Minibinder design against a Stenotrophomonas maltophilia cache domain-containing protein

Target sequence, possibly a single domain of the protein: LIMGERQQAVRQAVEVAHGLVTHFHGQVATGKLAEDDAKKAALAAVKALRYSGSEYFWINDMTPVMVMHPMKPELEGKTLVNTKD

Starting minibinder, 93 residues: NNLNKIYQYAYGAFIERPDGGGIMIGPGRILPEPTKKDLKDYRKEFKRLSKKLKKAKSKEEKYELQYLMMALIQQDPKLHKELRKIVKEVRKQ

Computed backbone of the complex, before any changes:
Amino acid sequence: LIMGERQQAVRQAVEVAHGLVTHFHGQVATGKLAEDDAKKAALAAVKALRYSGSEYFWINDMTPVMVMHPMKPELEGKTLVNTKD
Amino acid sequence: NNLNKIYQYAYGAFIERPDGGGIMIGPGRILPEPTKKDLKDYRKEFKRLSKKLKKAKSKEEKYELQYLMMALIQQDPKLHKELRKIVKEVRKQ
């Protein structure tokens, strides 16, 4: 797969965010954090991340629900399959 | 156009949970205000992805398609209802 410089930079940024979330998730398995605390910490950390200046990350689950969006907080916690707009 | 800009960022990272659920982390970018043509293009692309989602066989393909559709519906709230219908249909398979 051949990717341009912008796409490669975006992929690397997403991989960094993935590693951060994986770190907090691992602390549950080692007993250092309760699962709920680790989830809150991971979401807060990713919500604060920026790359290329002002670009950001968002998180959804598989239902699908928007779990965290720093630019559109009105979408957070809603099940997009069950939400009236 | 804004649709092409969305696809430049269409790379998500999946984290599977031990209980079988999961999350997707997606890159976001600040886009110009969409034009009427942009909104039309978003709806056309959403329909194309919807057909693929209905035919998808693996969990991995279904999750990727749902992710791309989530990226699109952030730009057009009317598509939220349609995604709801499609996901319910796919779950029955």
């Amino acid at each position: 797969l051949i990717m341009g410089e912008r796409q490669q930079a975006v992929r690397q940024a997403v991989e960094v965010a993935h590693g951060l979330v994986t770190h907090f998730h691992g602390q549950v398995a080692t007993g250092k954090l309760a699962e709920d605390d680790a989830k809150k910490a991971a979401l807060a950390a990713v919500k604060a991340l920026r790359y290329s200046g002002s670009e950001y990350f968002w998180i959804n689950d598989m239902t699908p629900v928007m779990v965290m969006h720093p630019m559109k907080p009105e979408l957070e916690g809603k099940t997009l399959v069950n939400t009236k707009d | 156009n804004n649709l092409n800009k969305i696809y430049q960022y269409a790379y998500g990272a999946f984290i599977e949970r031990p209980d079988g659920g999961g999350i997707m982390i997606g890159p976001g970018r600040i886009l110009p205000e969409p034009t009427k043509k942009d909104l039309k293009d978003y709806r056309k692309e959403f329909k194309r992805l919807s057909k693929k989602l209905k035919k998808a066989k693996s969990k991995e393909e279904k999750y990727e398609l749902q992710y791309l559709m989530m990226a699109l519906i952030q730009q057009d709230p009317k598509l939220h209802k349609e995604l709801r219908k499609i996901v319910k249909e796919v779950r029955k398979q």

The site combined a target strand (Y56 to N60), its flanking loops and a helical face running from R6 to H25. The binder's second strand paired with the target strand through the backbones of M24, G26 and G28. Binder Y9, Y11 and I15 lay along the helical face, while binder helices 3 and 4 covered target W58 and the loops beyond it. Every structure and binding outcome here was computed, and none was measured.

A script chose the replacements. Each mutant was made from, and compared with, the best design so far, and all replaced residues belong to the binder.

1. Q8N, G21D and I30P changed residues with little hold on the target: Q8 grazed target Q7, I30 grazed target S54 and Y56, and G21 had no stable partner. The predicted interface was worse than the starting one. P30 packed on target S54, but binder Y9 and G28 lost their contacts with target Y51, which may have outweighed that gain.

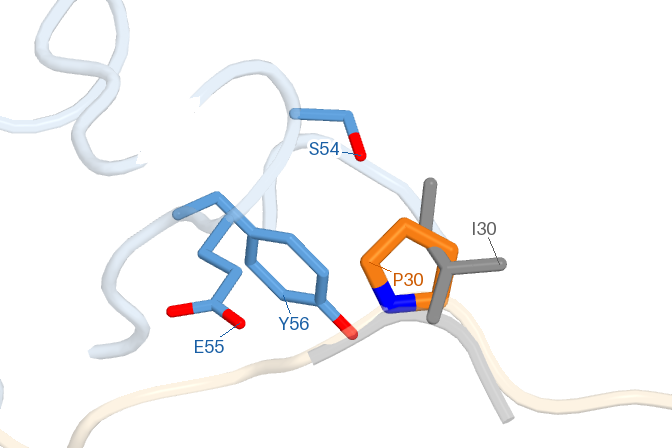
I30P beside target S54, E55 and Y56, with the old side chain gray, the new one orange and target residues blue. These views use one predicted model apiece and draw its polar contacts as dashes; some don't hold up in repeat predictions, and the text doesn't count them.

2. Q8T and I30L altered the same peripheral positions, and G28M replaced a glycine whose backbone hydrogen-bonded to target Y51 and Y56. Together they appeared to disfavor predicted binding strongly. No reliable model of the complex emerged. Methionine may have crowded the paired strands, but its effect was not isolated.

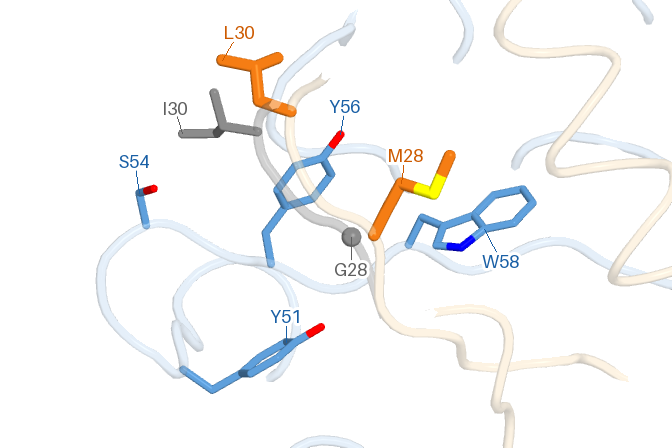
G28M and I30L with target Y51, S54, Y56 and W58.

3. I25L changed a strand residue resting on target A17, V21, F57 and I59, while M70A shortened one covering target W58, N60, P64, M66 and L80. Predicted binding deteriorated. L25 still found hydrophobic partners, but A70 reached only target W58, so lost packing under helix 3 was a plausible cause.

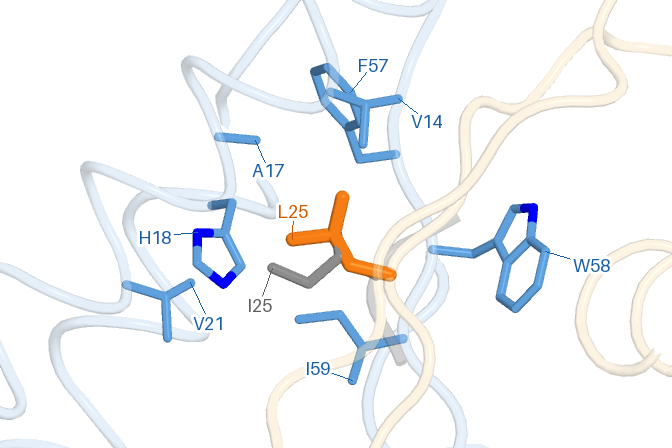
I25L among target V14, A17, V21, F57 and I59.

4. Y63K and Y67Q removed helix 3 rings that lay on target M62 and W58, respectively, and K78R changed a residue with no lasting contact. The mutant was predicted to be a weaker binder. None of the new side chains engaged the target, suggesting that these flexible polar groups were poor substitutes for rings on a hydrophobic surface.

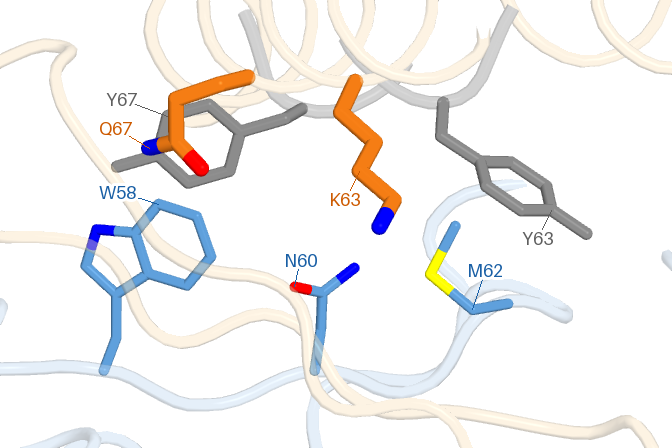
Y67Q and Y63K near target W58, N60 and M62.

5. A13F, I25Y and G28F put aromatic rings into the strands, where A13 touched target H18, I25 sat between the target's helix and strand, and G28 bonded to target Y51 and Y56. Computed affinity came out far behind. The binder could not be placed with confidence, perhaps because these close-fitting positions lacked room for so much bulk.

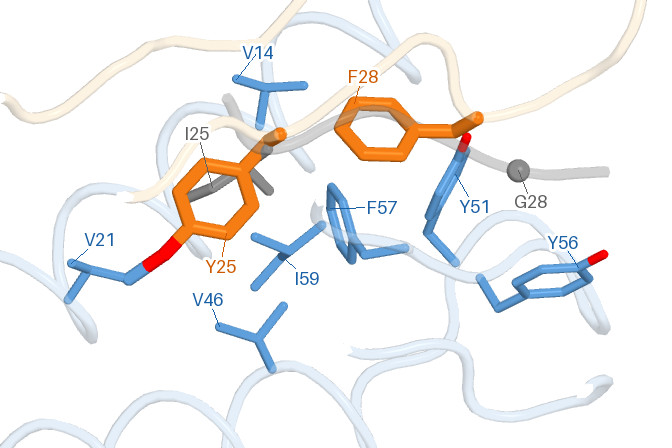
I25Y and G28F with target V14, V21, Y51, Y56 and F57.

6. A71L, Q75R and H80Y changed residues that, respectively, packed on target W58, brushed K72 and packed on L80. The predicted consequence was strengthened binding, and all three were carried forward. L71 stayed on target W58, and Y80 added packing on target V81 and a hydrogen bond to the P64 backbone. Fuller packing and that bond probably offset placing R75 near the like-charged target K72, though no single replacement could be credited.

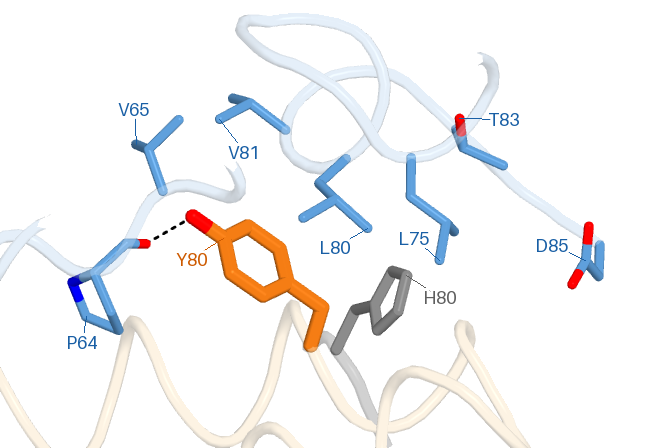
H80Y with target P64, L75, L80 and V81.

7. I25F enlarged a residue on target A17, H18, V21 and F57. Q74H replaced one that packed around target W58 and hydrogen-bonded to H69 and K72, and V87L changed one skimming target T63 and P64. The modelled interface was far worse than that of the best design so far. H74 bonded to target N60 instead of H69, and F25 traded target V21 and F57 for I59. Either ring may have fitted poorly.

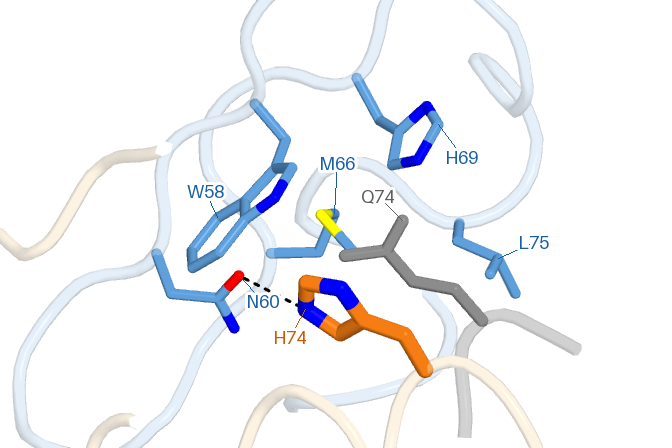
Q74H with target W58, N60, M66 and H69.

8. R29L removed a positive charge near target R6, at a position whose backbone bonded to target Y56. Y80H reverted the tyrosine contacting target P64, L80 and V81. The pair appeared to disfavor binding in the prediction. L29 made only glancing contacts, H80 kept only target L80, and binder Y9 lost its bond to target E55. Losses in both regions probably outweighed any relief of charge repulsion.

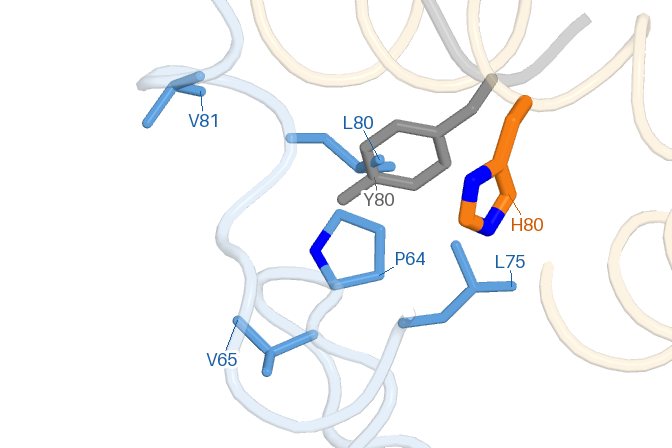
Y80H with target P64, L75, L80 and V81.

9. Y9W replaced a tyrosine that hydrogen-bonded to target R6 and E55 and packed on V10 and Y51. K81E changed a residue without a partner, and R91E one bonded to the target backbone at M62 and T63. Expected binding declined. W9 packed on target R6 and V10 and bonded to Y51 instead, while neither glutamate made a lasting contact. Losing the tyrosine hydroxyl or the arginine's hydrogen-bond donors could explain the decline.

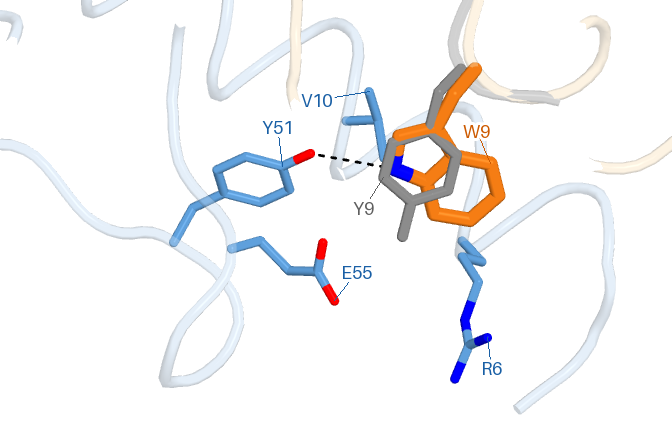
Y9W with target R6, V10, Y51 and E55.

10. M24S and G28S altered the pairing strand, where M24 bonded to target N60 and packed on M62, and G28 bonded to target Y51 and Y56. Carrying both, the binder was predicted to be much weaker. The serines kept those backbone bonds, but S24 left target M62, and binder Y9 lost its hold on target Y51 and E55. Strand pairing evidently could not make up for the surrounding side-chain contacts.

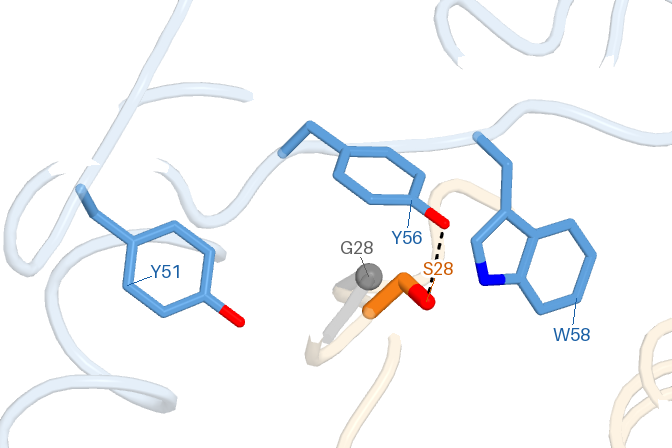
G28S with target Y51, Y56 and W58.

11. P27L replaced a strand proline lying on target V10, V14 and Y51, and I30P a loop residue on target S54 and Y56. Predicted affinity came out ahead, and both replacements were kept. L27 gave up target V14 but added E55 and F57, while P30 retained the isoleucine's partners. Leucine's longer reach was a plausible reason, although the two changes were not separated.

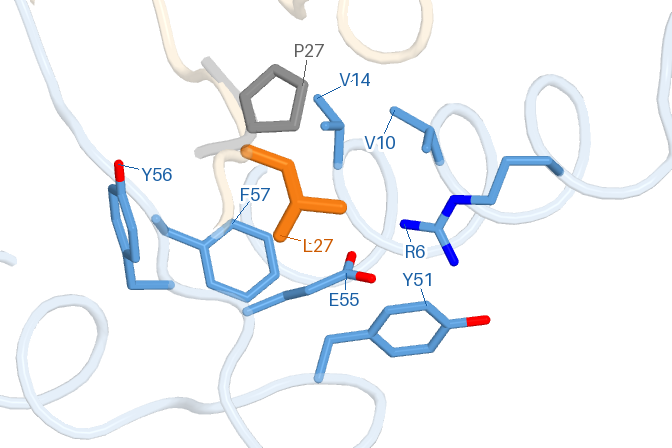
P27L with target V10, V14, Y51, E55 and F57.

12. Y7H changed a residue with no steady partner, Y9W the tyrosine bonded to target R6 and E55, and R91K the arginine bonded to the target T63 backbone. The computed result was greatly weakened binding. The binder shifted, W9 and K91 only grazed the target, and binder Y11 lost target V14 and E15. Removing hydrogen bonds at both ends of the chain may have let it slip.

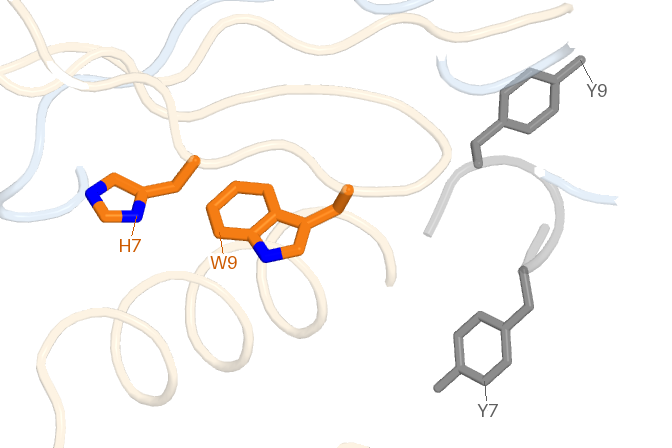
Y9W and Y7H, with the old binder laid onto the new pose and no target residue close enough to draw.

13. R29W replaced a loop residue packed on target E55, and P77D a helix 4 proline on target L75. The predicted interface was far worse. W29 merely brushed target E55 and Y56, and D77 had no stable contact. Aspartate suits a leucine surface poorly, and the tryptophan may have unsettled binder L27 and P30, which both lost packing.

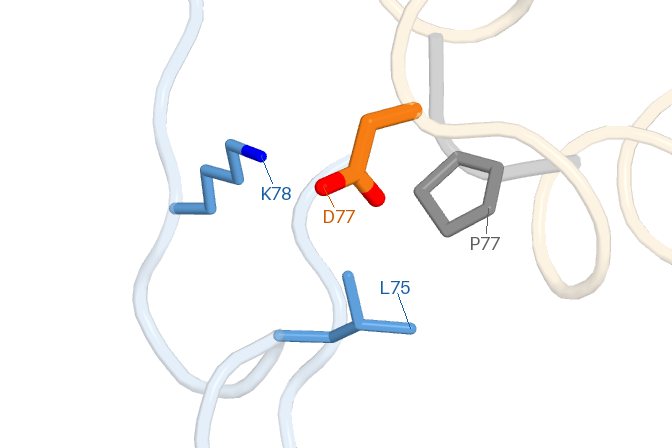
P77D with target L75 and K78.

14. Y9F removed the hydroxyl from the tyrosine bonded to target R6 and E55, and R29S shortened the arginine resting on that same glutamate. In the model, the pair strongly disfavored binding. S29 hydrogen-bonded to target E55, but the binder moved, F9 disengaged, and binder Y11 lost target R11, V14 and E15. This suggested, without isolating it, that the hydroxyl helped anchor helix 1.

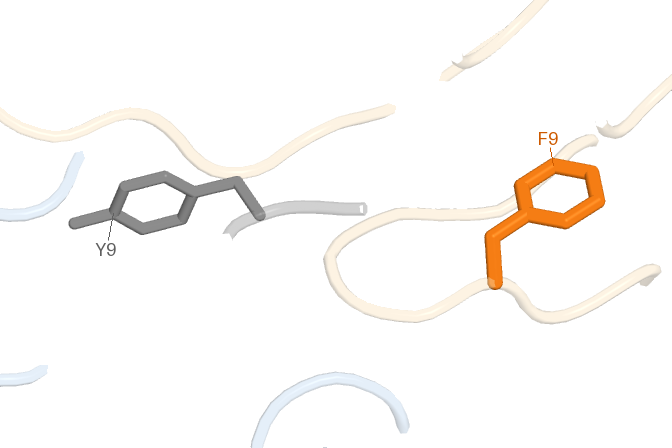
Y9F, with the old binder superimposed on the new pose and no target residue near enough to show.

15. I15P replaced a first-strand residue on target H18 and V21, and L27V shortened the leucine on target V10, Y51, E55 and F57. Predicted binding deteriorated sharply. P15 lost contact, V27 no longer reached target E55, and binder Y9 lost its hydrogen bonds. Proline lacks a backbone NH and may have distorted the strand, compounding valine's shorter reach.

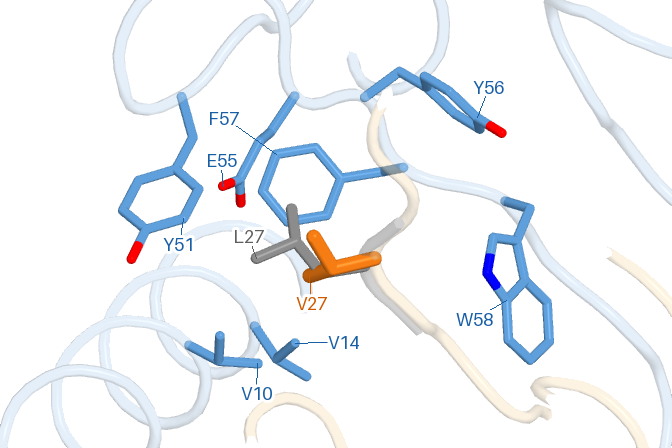
L27V with target V10, Y51, E55 and F57.

16. Y7H again changed a noncontacting residue, L71I reshaped one on target W58, and V87G removed a side chain skimming target T63 and P64. The mutant was expected to be a far weaker binder. I71 still met target W58 and G87 had no partner, while distant binder I15 and I25 lost target V21. Both new residues suit helices less well, but the local contacts did not explain so large a drop.

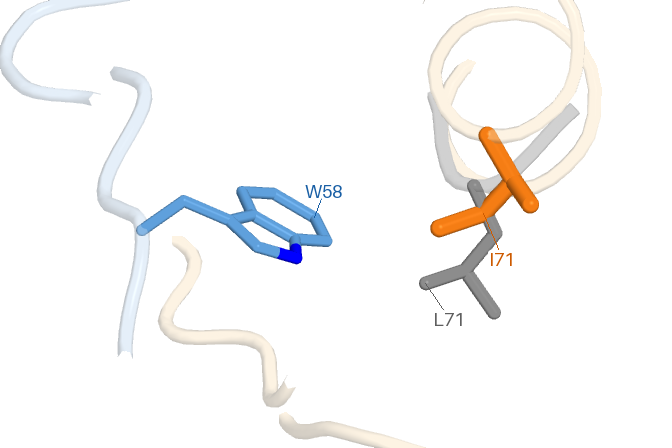
L71I with target W58.

17. R29Q replaced the arginine on target E55, and V87N the valine lightly touching target T63 and P64. Modelled affinity came out far behind. N87 gained a bond to the target T63 backbone, but Q29 only grazed target Y56, and binder Y11 lost its bond to target E15. Losing arginine beside an acidic residue may have mattered, though these modest changes left the size of the effect unexplained.

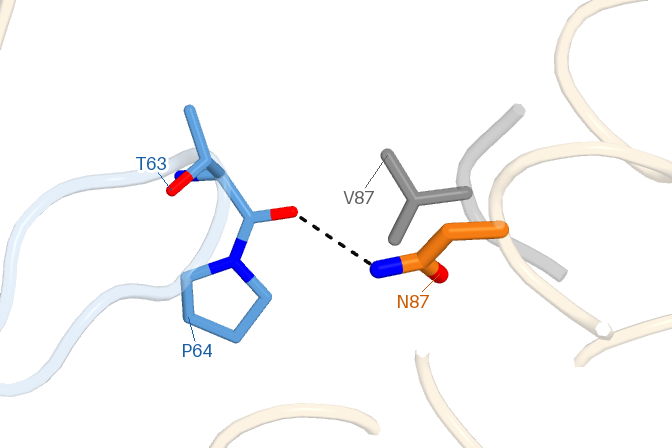
V87N with target T63 and P64.

18. I23N, Y63Q and Y67W changed residues packed on target I59, M62 and W58, respectively. The predicted consequence was weakened binding. Each kept its partner, and N23 and W67 also reached target N60, but binder M24 and M70 lost their packing there and binder I25 left target V21. The new contacts apparently did not repay the nonpolar packing given up.

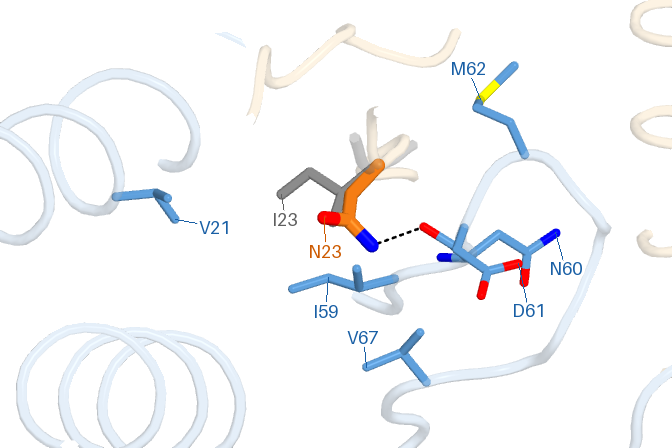
I23N with target V21, I59, N60 and D61.

The best design overall was mutant 11, carrying P27L, I30P, A71L, Q75R and H80Y. It was predicted to bind far better than the starting design, with a confidently modelled interface.

Final sequence: NNLNKIYQYAYGAFIERPDGGGIMIGLGRPLPEPTKKDLKDYRKEFKRLSKKLKKAKSKEEKYELQYLMMLLIQRDPKLYKELRKIVKEVRKQ

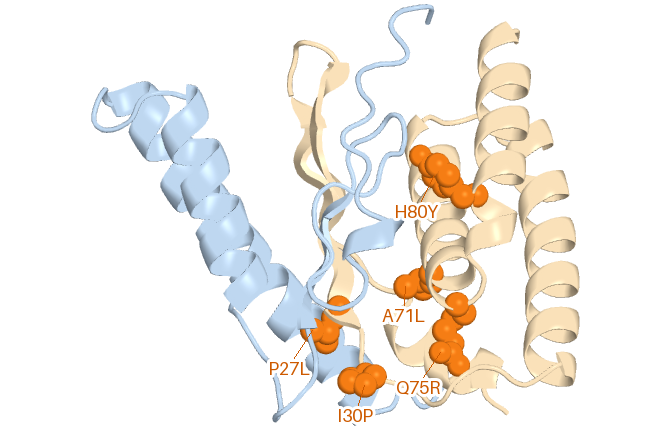
The final complex, with the target pale blue, the binder pale orange and side chains that differ from the start as orange spheres.

The predictions favor a binder that pairs its backbone with target Y56, W58 and N60 and packs closely on both sides of that strand. Since replacements always came in groups, preferences at single positions remain inferences. In the binder's strands, the favored set is aliphatic I15, I23, I25 and L27, nonpolar M24, and glycine at 28. Toward the target helix, it includes Y9, whose hydroxyl can bond to target R6 and E55, and Y11 on target R11, V14 and E15. Arginine is preferred at binder position 29, beside target E55.

On the other side, the predictions favor substantial, mostly nonpolar side chains at binder Y63, Y67, M70 and L71, covering target W58, N60 and M62. Binder P77 rests on target L75, while binder Q74, Y80 and R91 supply hydrogen bonds to target H69 and the P64 and T63 backbones. The changes to avoid in the binder are those that accompanied weaker predicted binding: a side chain at 28, rings at 25, proline at 15, substitutes for Y9, R29 or V87, and small or polar residues in place of hydrophobic packing.